Q: An aromatic phenylalanine sits on a strand at the very end of the target sequence, right in the binding site. The target is a DUF6883 domain-containing protein from Sphingosinicellaceae, possibly just one domain of it, and its partner is a 91-residue minibinder.

Target: MVPDAKVRDYLLNPDNLQNGGKAGLFASFGFAAAEWSVLAAALSRHVIDNEVVAETISAHGTKYVVRCNLMSPDGRNPCMTSVWIVDVGGSIYRLVTAF

Starting binder: SLSLKERILKLLRELRERVLRAVASGDEKAKREVRKTALEIVDMVKELAAQQGVNIDDDGDDLKFLVRVLPVEDVIDVIDFMLYMVEQHFQ

Co-folded model of the target and the binder:
Amino acid sequence: MVPDAKVRDYLLNPDNLQNGGKAGLFASFGFAAAEWSVLAAALSRHVIDNEVVAETISAHGTKYVVRCNLMSPDGRNPCMTSVWIVDVGGSIYRLVTAF
Amino acid sequence: SLSLKERILKLLRELRERVLRAVASGDEKAKREVRKTALEIVDMVKELAAQQGVNIDDDGDDLKFLVRVLPVEDVIDVIDFMLYMVEQHFQ
Repeated sequence: MVPDAKVRDYLLNPDNLQNGGKAGLFASFGFAAAEWSVLAAALSRHVIDNEVVAETISAHGTKYVVRCNLMSPDGRNPCMTSVWIVDVGGSIYRLVTAF
Repeated sequence: SLSLKERILKLLRELRERVLRAVASGDEKAKREVRKTALEIVDMVKELAAQQGVNIDDDGDDLKFLVRVLPVEDVIDVIDFMLYMVEQHFQ
């Protein structure tokens, strides 16, 4: 599950200084803020289609690190890292971050 | 004298080369040292952001998590993201 606010208000928001420039990074591969759902769909595919390269269990849940190719509008399909959490007692991957 | 931004960029560029050498040699001590240095640099980036009124504690924690759990050959991507962030986003 990729929360709308995570994509629209954090990952693709150029005015959100806390995202470390991620909006510019995703924009450079063709992800437009006005069409934020395109990035949300690409990230949902990223976790399904790619390898979990690391996981860590914590009291709050399990974090999973997924790499590589994110399908991008410009066709470059860059090697990106996405981080996901499954909350304690849950079964749904929730996006934490990507870059 | 170098600004904090310039010091961080210099350290990140040097660390990037150290990662490449550690991976090529397979030297496990060198791999541990590059991880330790990467963690220290994340703290420096958080300080640079804080000096400019930006709190990146959550992103910093995510970066440290990745430094700890990724294979060393993939830590270079964390270093490259920090280079991008510092060059493009902070003074």

How do they fit together?

A: All structures and binding outcomes here come from computation rather than measurement. The binder's third helix lies across target strands carrying Val65, Val83, Thr97 and that phenylalanine, Phe99. Its fourth helix reaches from the target's Arg67 to the stretch between Gly20 and Leu25.

Q: Take the binder mutation D62N. Asp62, in the third helix, rests against the target's Thr97. Is predicted binding increased, decreased or unchanged?

A: Increased. Asn62 keeps the same contact, so the contacts don't explain the gain. Possibly a neutral amide is easier to tuck against the target than a carboxylate with no positive partner. D62N enters the baseline, the best design so far.

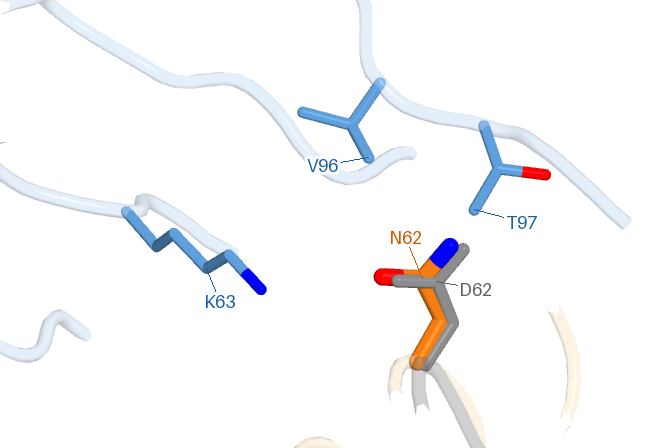
D62N near the target's Lys63, Val96 and Thr97, with the old side chain gray, the new one orange and target residues blue. These views use one predicted model apiece and draw its polar contacts as dashes; the text goes by what most predictions agree on, which may be fewer bonds.

Q: A candidate combines L63S, L66F and D77V. Leu63 touches the target's Phe99, Leu66 sits among its Val65, Thr81, Val83 and Phe99, and Asp77 forms a salt bridge with its Arg67. Is this expected to bind less or more avidly than the baseline?

A: Far less avidly, and no reliable bound arrangement emerges. Shrinking one hydrophobic side chain, enlarging another and removing a salt bridge could each hurt, but this candidate cannot separate them.

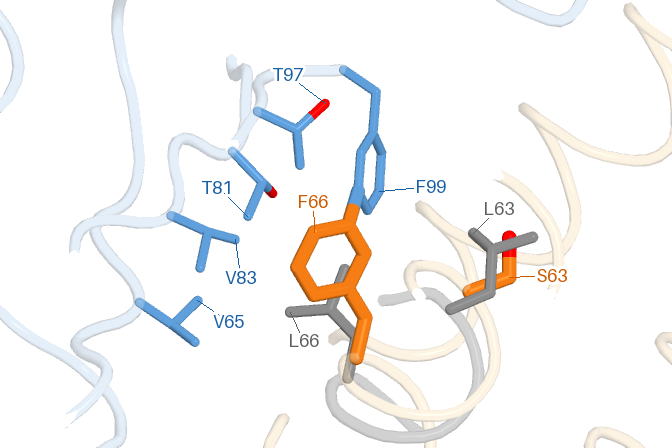
L66F and L63S with the target's Val65, Thr81, Val83, Thr97 and Phe99.

Q: Suppose someone swapped in L63R alone, replacing the leucine against the target's Phe99. Would that be a predicted upgrade?

A: No, a large downgrade, with the binder's placement left uncertain. Arginine brings a positive charge to a hydrophobic contact near the target's Lys22, which is probably a poor match.

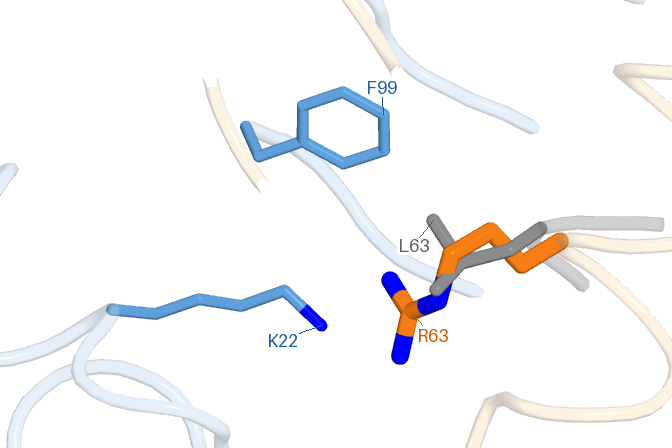
L63R laid onto the earlier design's pose, beside the target's Lys22 and Phe99.

Q: Phe81, in the binder's fourth helix, leans on the target's Lys22 and Phe99. Does F81E compromise modelled binding?

A: Yes, severely, and the complex is no longer modelled with confidence. Glutamate might seem a partner for lysine, but it gives up the ring's broad surface and would probably bury a charge beside Phe99.

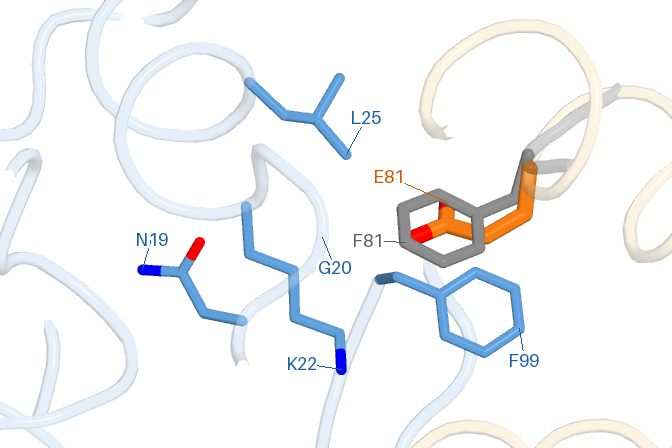
F81E laid onto the earlier design's pose, near the target's Gly20, Lys22, Leu25 and Phe99.

Q: Consider N55Q, D59H and L66V together. Asn55 hydrogen-bonds through its backbone to the target's Gln18. Asp59 has a hydrogen bond to the target's Tyr10 and a salt bridge with its Lys22, and Leu66 occupies the hydrophobic patch on the strands. How does this candidate stack up in the predictions?

A: Far behind the baseline, without a dependable pose. Histidine lacks the negative charge that pairs with Lys22, and valine may be too short for the patch, but no single mutation can be blamed.

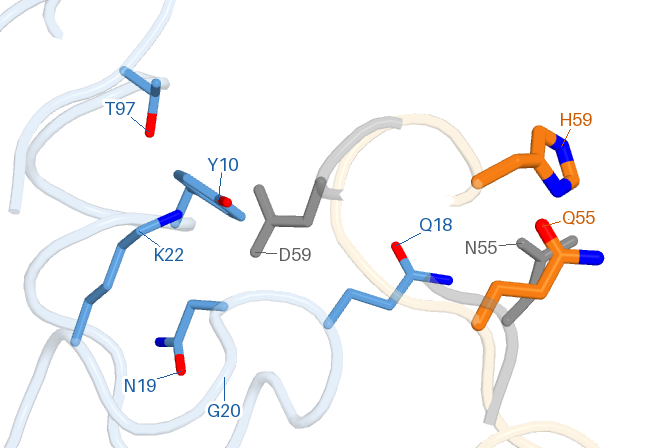
D59H and N55Q laid onto the earlier design's pose, near the target's Tyr10, Gln18 and Lys22.

Q: Asp74, in the fourth helix, lies against the target's Arg67 and forms a salt bridge with it. How would you classify the predicted effect of D74H on binding?

A: Greatly increased. His74 still lies against Arg67, now with a hydrogen bond, and also reaches the target's Val53. The binder's Leu70 gains contact with the target's Val65 too. The ring seems to offer packing that aspartate cannot, while the binder's Asp77 remains to pair with the arginine's charge. The baseline now carries D62N and D74H.

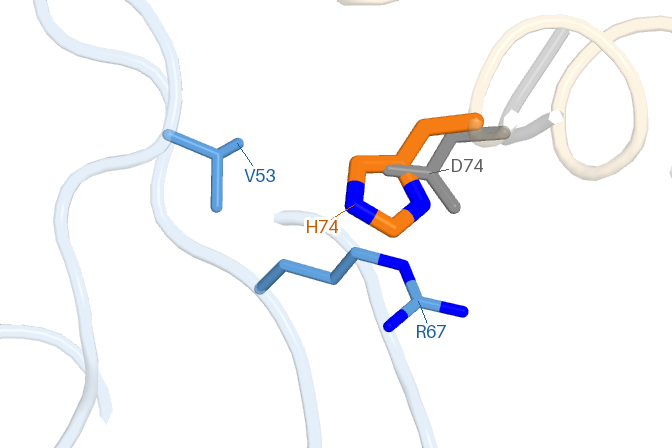
D74H beside the target's Val53 and Arg67.

Q: In this baseline, Phe81 contacts the target's Lys22, Leu25 and Phe99. Should the F81Q candidate bind less or more avidly?

A: Less avidly, by prediction. Gln81 retains only Phe99, and the binder's Asp59 loses its hydrogen bond to the target's Tyr10. A neutral side chain may be tolerated better than glutamate, but it apparently cannot span the space as the ring does.

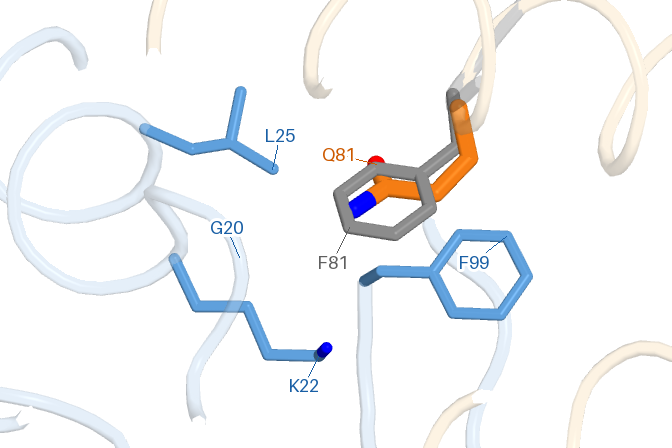
F81Q with the target's Gly20, Lys22, Leu25 and Phe99.

Q: Another candidate has T37S, L63F and H89F. Thr37, in the second helix, has no lasting target contact, and Leu63 touches the target's Phe99. His89, in the fourth helix, sits against the target's Gly20 and Gly21 and hydrogen-bonds to its Leu17 backbone. Would this be an upgrade for computed binding?

A: Yes, an upgrade. Ser37 stays off the interface, Phe63 meets Phe99, and Phe89 rests on Gly21, giving up the hydrogen bond and the Gly20 contact. Aromatic rings can pack well against each other and against the exposed backbone of glycine, so either phenylalanine might help, though the credit cannot be divided. All three mutations join the baseline.

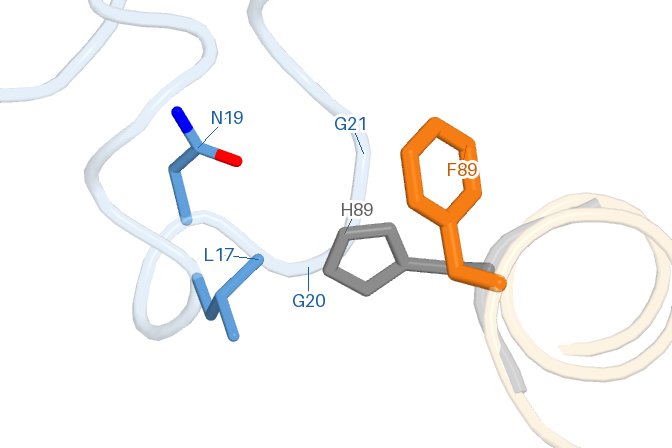
H89F near the target's Leu17, Asn19, Gly20 and Gly21.

Q: Leu66 now nestles against the target's Val65, Val83 and Phe99. Does L66F by itself compromise predicted binding?

A: Yes, badly, and no trustworthy pose is found. The space probably fits leucine too closely to admit a rigid ring. This mutation may also have been enough to sink the earlier combination containing it.

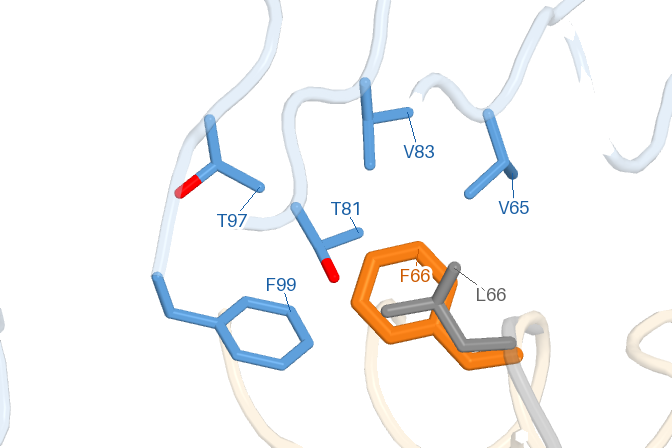
L66F among the target's Val65, Thr81, Val83, Thr97 and Phe99.

Q: Lys29, in the binder's second helix, makes no persistent contact with the target. How does K29E compare with the baseline on modelled binding?

A: Roughly level. Glu29 makes none either, so the charge reversal is presumably too remote to matter. The baseline keeps lysine.

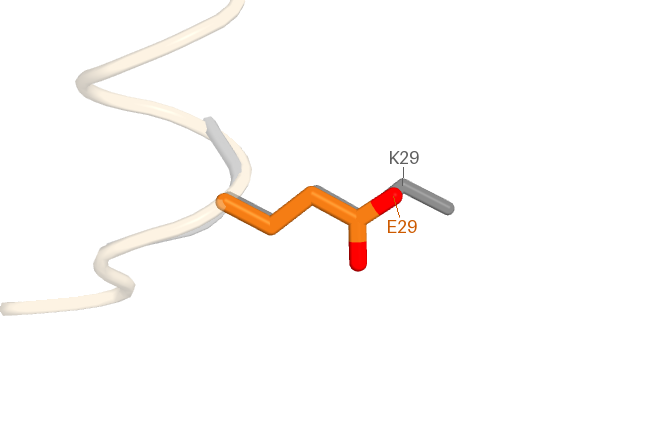
K29E, with no target residue near enough to draw.

Q: Asp27 lies in a binder loop, clear of the target. Does D27S increase or decrease predicted binding, or leave it unchanged?

A: It is essentially unchanged. Ser27 also stays clear, so there seems to be no interaction to gain or lose. The mutation is not carried forward.

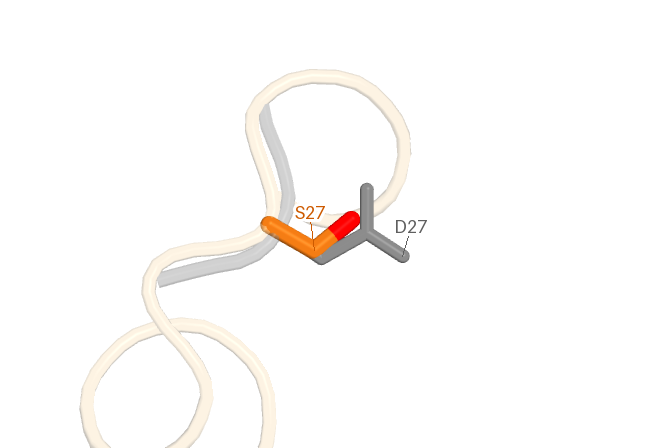
D27S, with no target residue within drawing range.

Q: Asp77, in the fourth helix, has its salt bridge with the target's Arg67. Is the D77E candidate expected to bind less or more avidly?

A: Less avidly. Glu77 still forms the bridge, so the contacts give no clear reason. Its extra methylene may make the geometry less comfortable, or add flexibility that costs more to restrain.

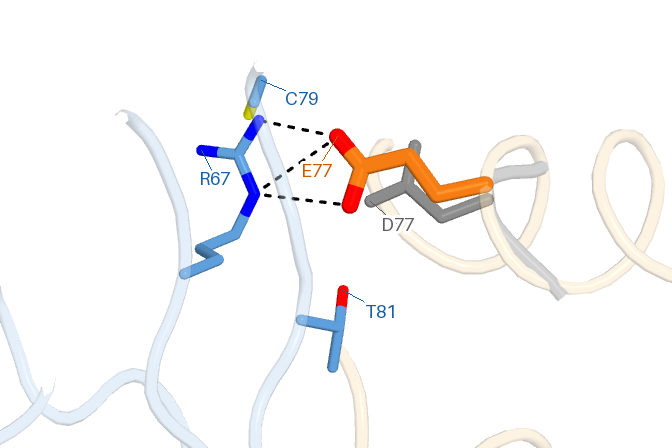
D77E with the target's Arg67, Cys79 and Thr81.

Q: Suppose E73Q replaced Glu73, which is in the same helix but doesn't steadily engage the target. Would the predictions call that an upgrade?

A: No, more of a wash. Gln73 doesn't engage it either, which suggests that this charge matters little despite neighbouring the binder's His74. The baseline stands.

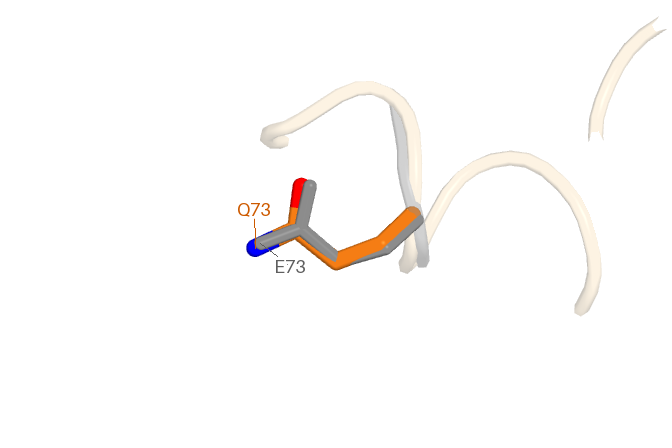
E73Q, with no target residue close enough to show.

Q: F81L puts leucine in place of the ring that touches the target's Lys22, Leu25 and Phe99. Does it compromise computed binding?

A: Yes, heavily. Leu81 touches only Phe99, and the binder's Phe63 loses its own contact with that residue. Hydrophobicity alone is evidently not enough. Since glutamate, glutamine and leucine all fall short, the ring's size and flat shape probably matter, perhaps also for holding nearby contacts in place.

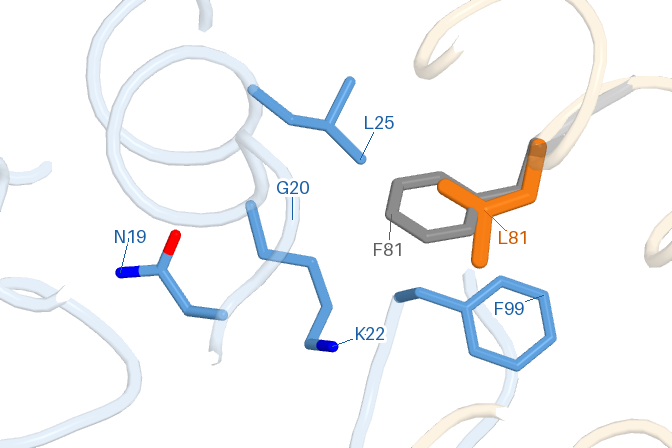
F81L near the target's Gly20, Lys22, Leu25 and Phe99.

Q: Phe63 of the binder sits against the target's Phe99. Where does F63W stand in predicted binding?

A: Behind the baseline. Trp63 makes no stable contact with the target. Leucine and phenylalanine both reach Phe99, so the larger indole may simply be too bulky to settle there.

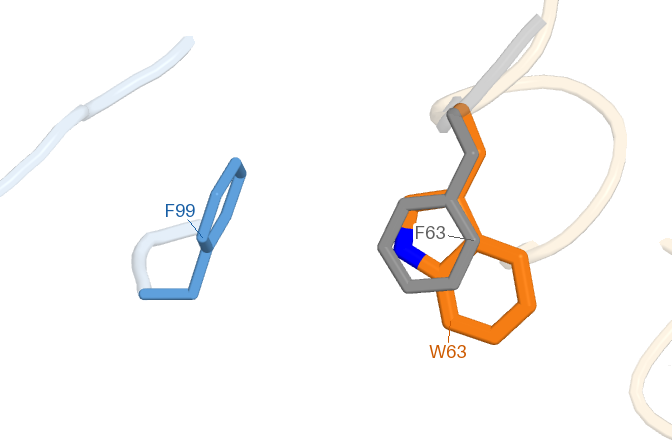
F63W and the target's Phe99.

Q: Tyr84, in the fourth helix, lies against the target's Gly21 and Leu25 and hydrogen-bonds to their backbone. Classify the predicted effect of Y84R on binding.

A: About unchanged. Arg84 keeps the packing against Leu25, though the hydrogen bonds and the Gly21 contact go. Its long side chain may cover the leucine well enough, which suggests those hydrogen bonds add little overall. Tyrosine stays in the baseline.

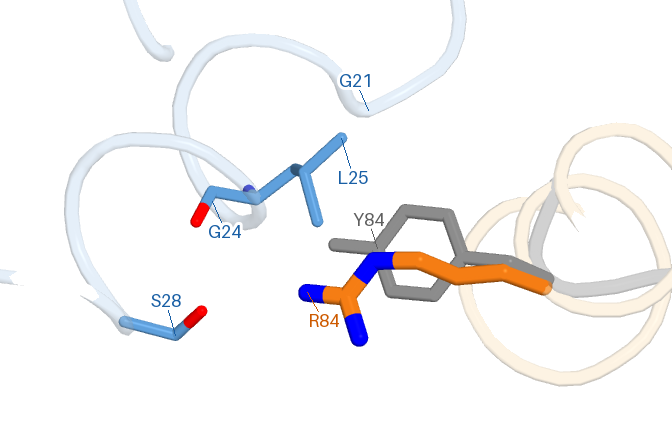
Y84R with the target's Gly21, Gly24, Leu25 and Ser28.

Q: Y84I replaces that same tyrosine against the target's Gly21 and Leu25. Is this candidate modelled to bind less or more avidly than the baseline?

A: Less avidly. Ile84 only grazes Leu25. Tyrosine and arginine are both long enough to lie against it, whereas short, beta-branched isoleucine probably lacks the reach.

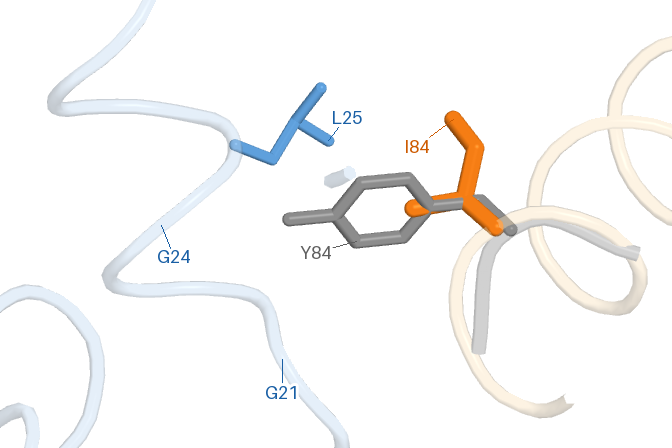
Y84I with the target's Gly21, Gly24 and Leu25.

Q: Which design comes out best overall?

A: The one carrying T37S, D62N, L63F, D74H and H89F. It is predicted to bind far better than the starting binder, and its interface is modelled with confidence.

Final binder: SLSLKERILKLLRELRERVLRAVASGDEKAKREVRKSALEIVDMVKELAAQQGVNIDDDGDNFKFLVRVLPVEHVIDVIDFMLYMVEQFFQ

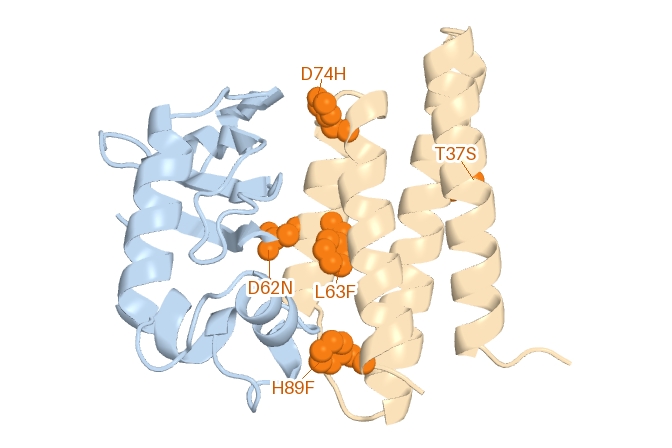
The whole final complex, with the target pale blue, the binder pale orange and the side chains that differ from the start as orange spheres.

Q: What does this target want from a binder?

A: The predictions favor closely fitted hydrophobic side chains around the target's Phe99. On the binder, that means Phe81 spanning the target's Lys22, Leu25 and Phe99, Leu66 against its Val65 and Val83, and phenylalanine or leucine at position 63. At the target's Arg67, they favor a histidine at binder position 74 that also reaches Val53, alongside a short aspartate at 77.

Binder position 62 does better with neutral asparagine than aspartate, and 84 seems to need a side chain long enough to cover the target's Leu25. The best design also keeps Asp59 paired with the target's Tyr10 and Lys22 and places Phe89 on its Gly21, although neither position is tested alone.

The predictions argue against arginine or tryptophan at binder position 63, phenylalanine at 66, a longer acid at 77, isoleucine at 84, and trading away the ring at 81. The mutations at 27, 29 and 73, which make no steady contact with the target, bring no predicted gain.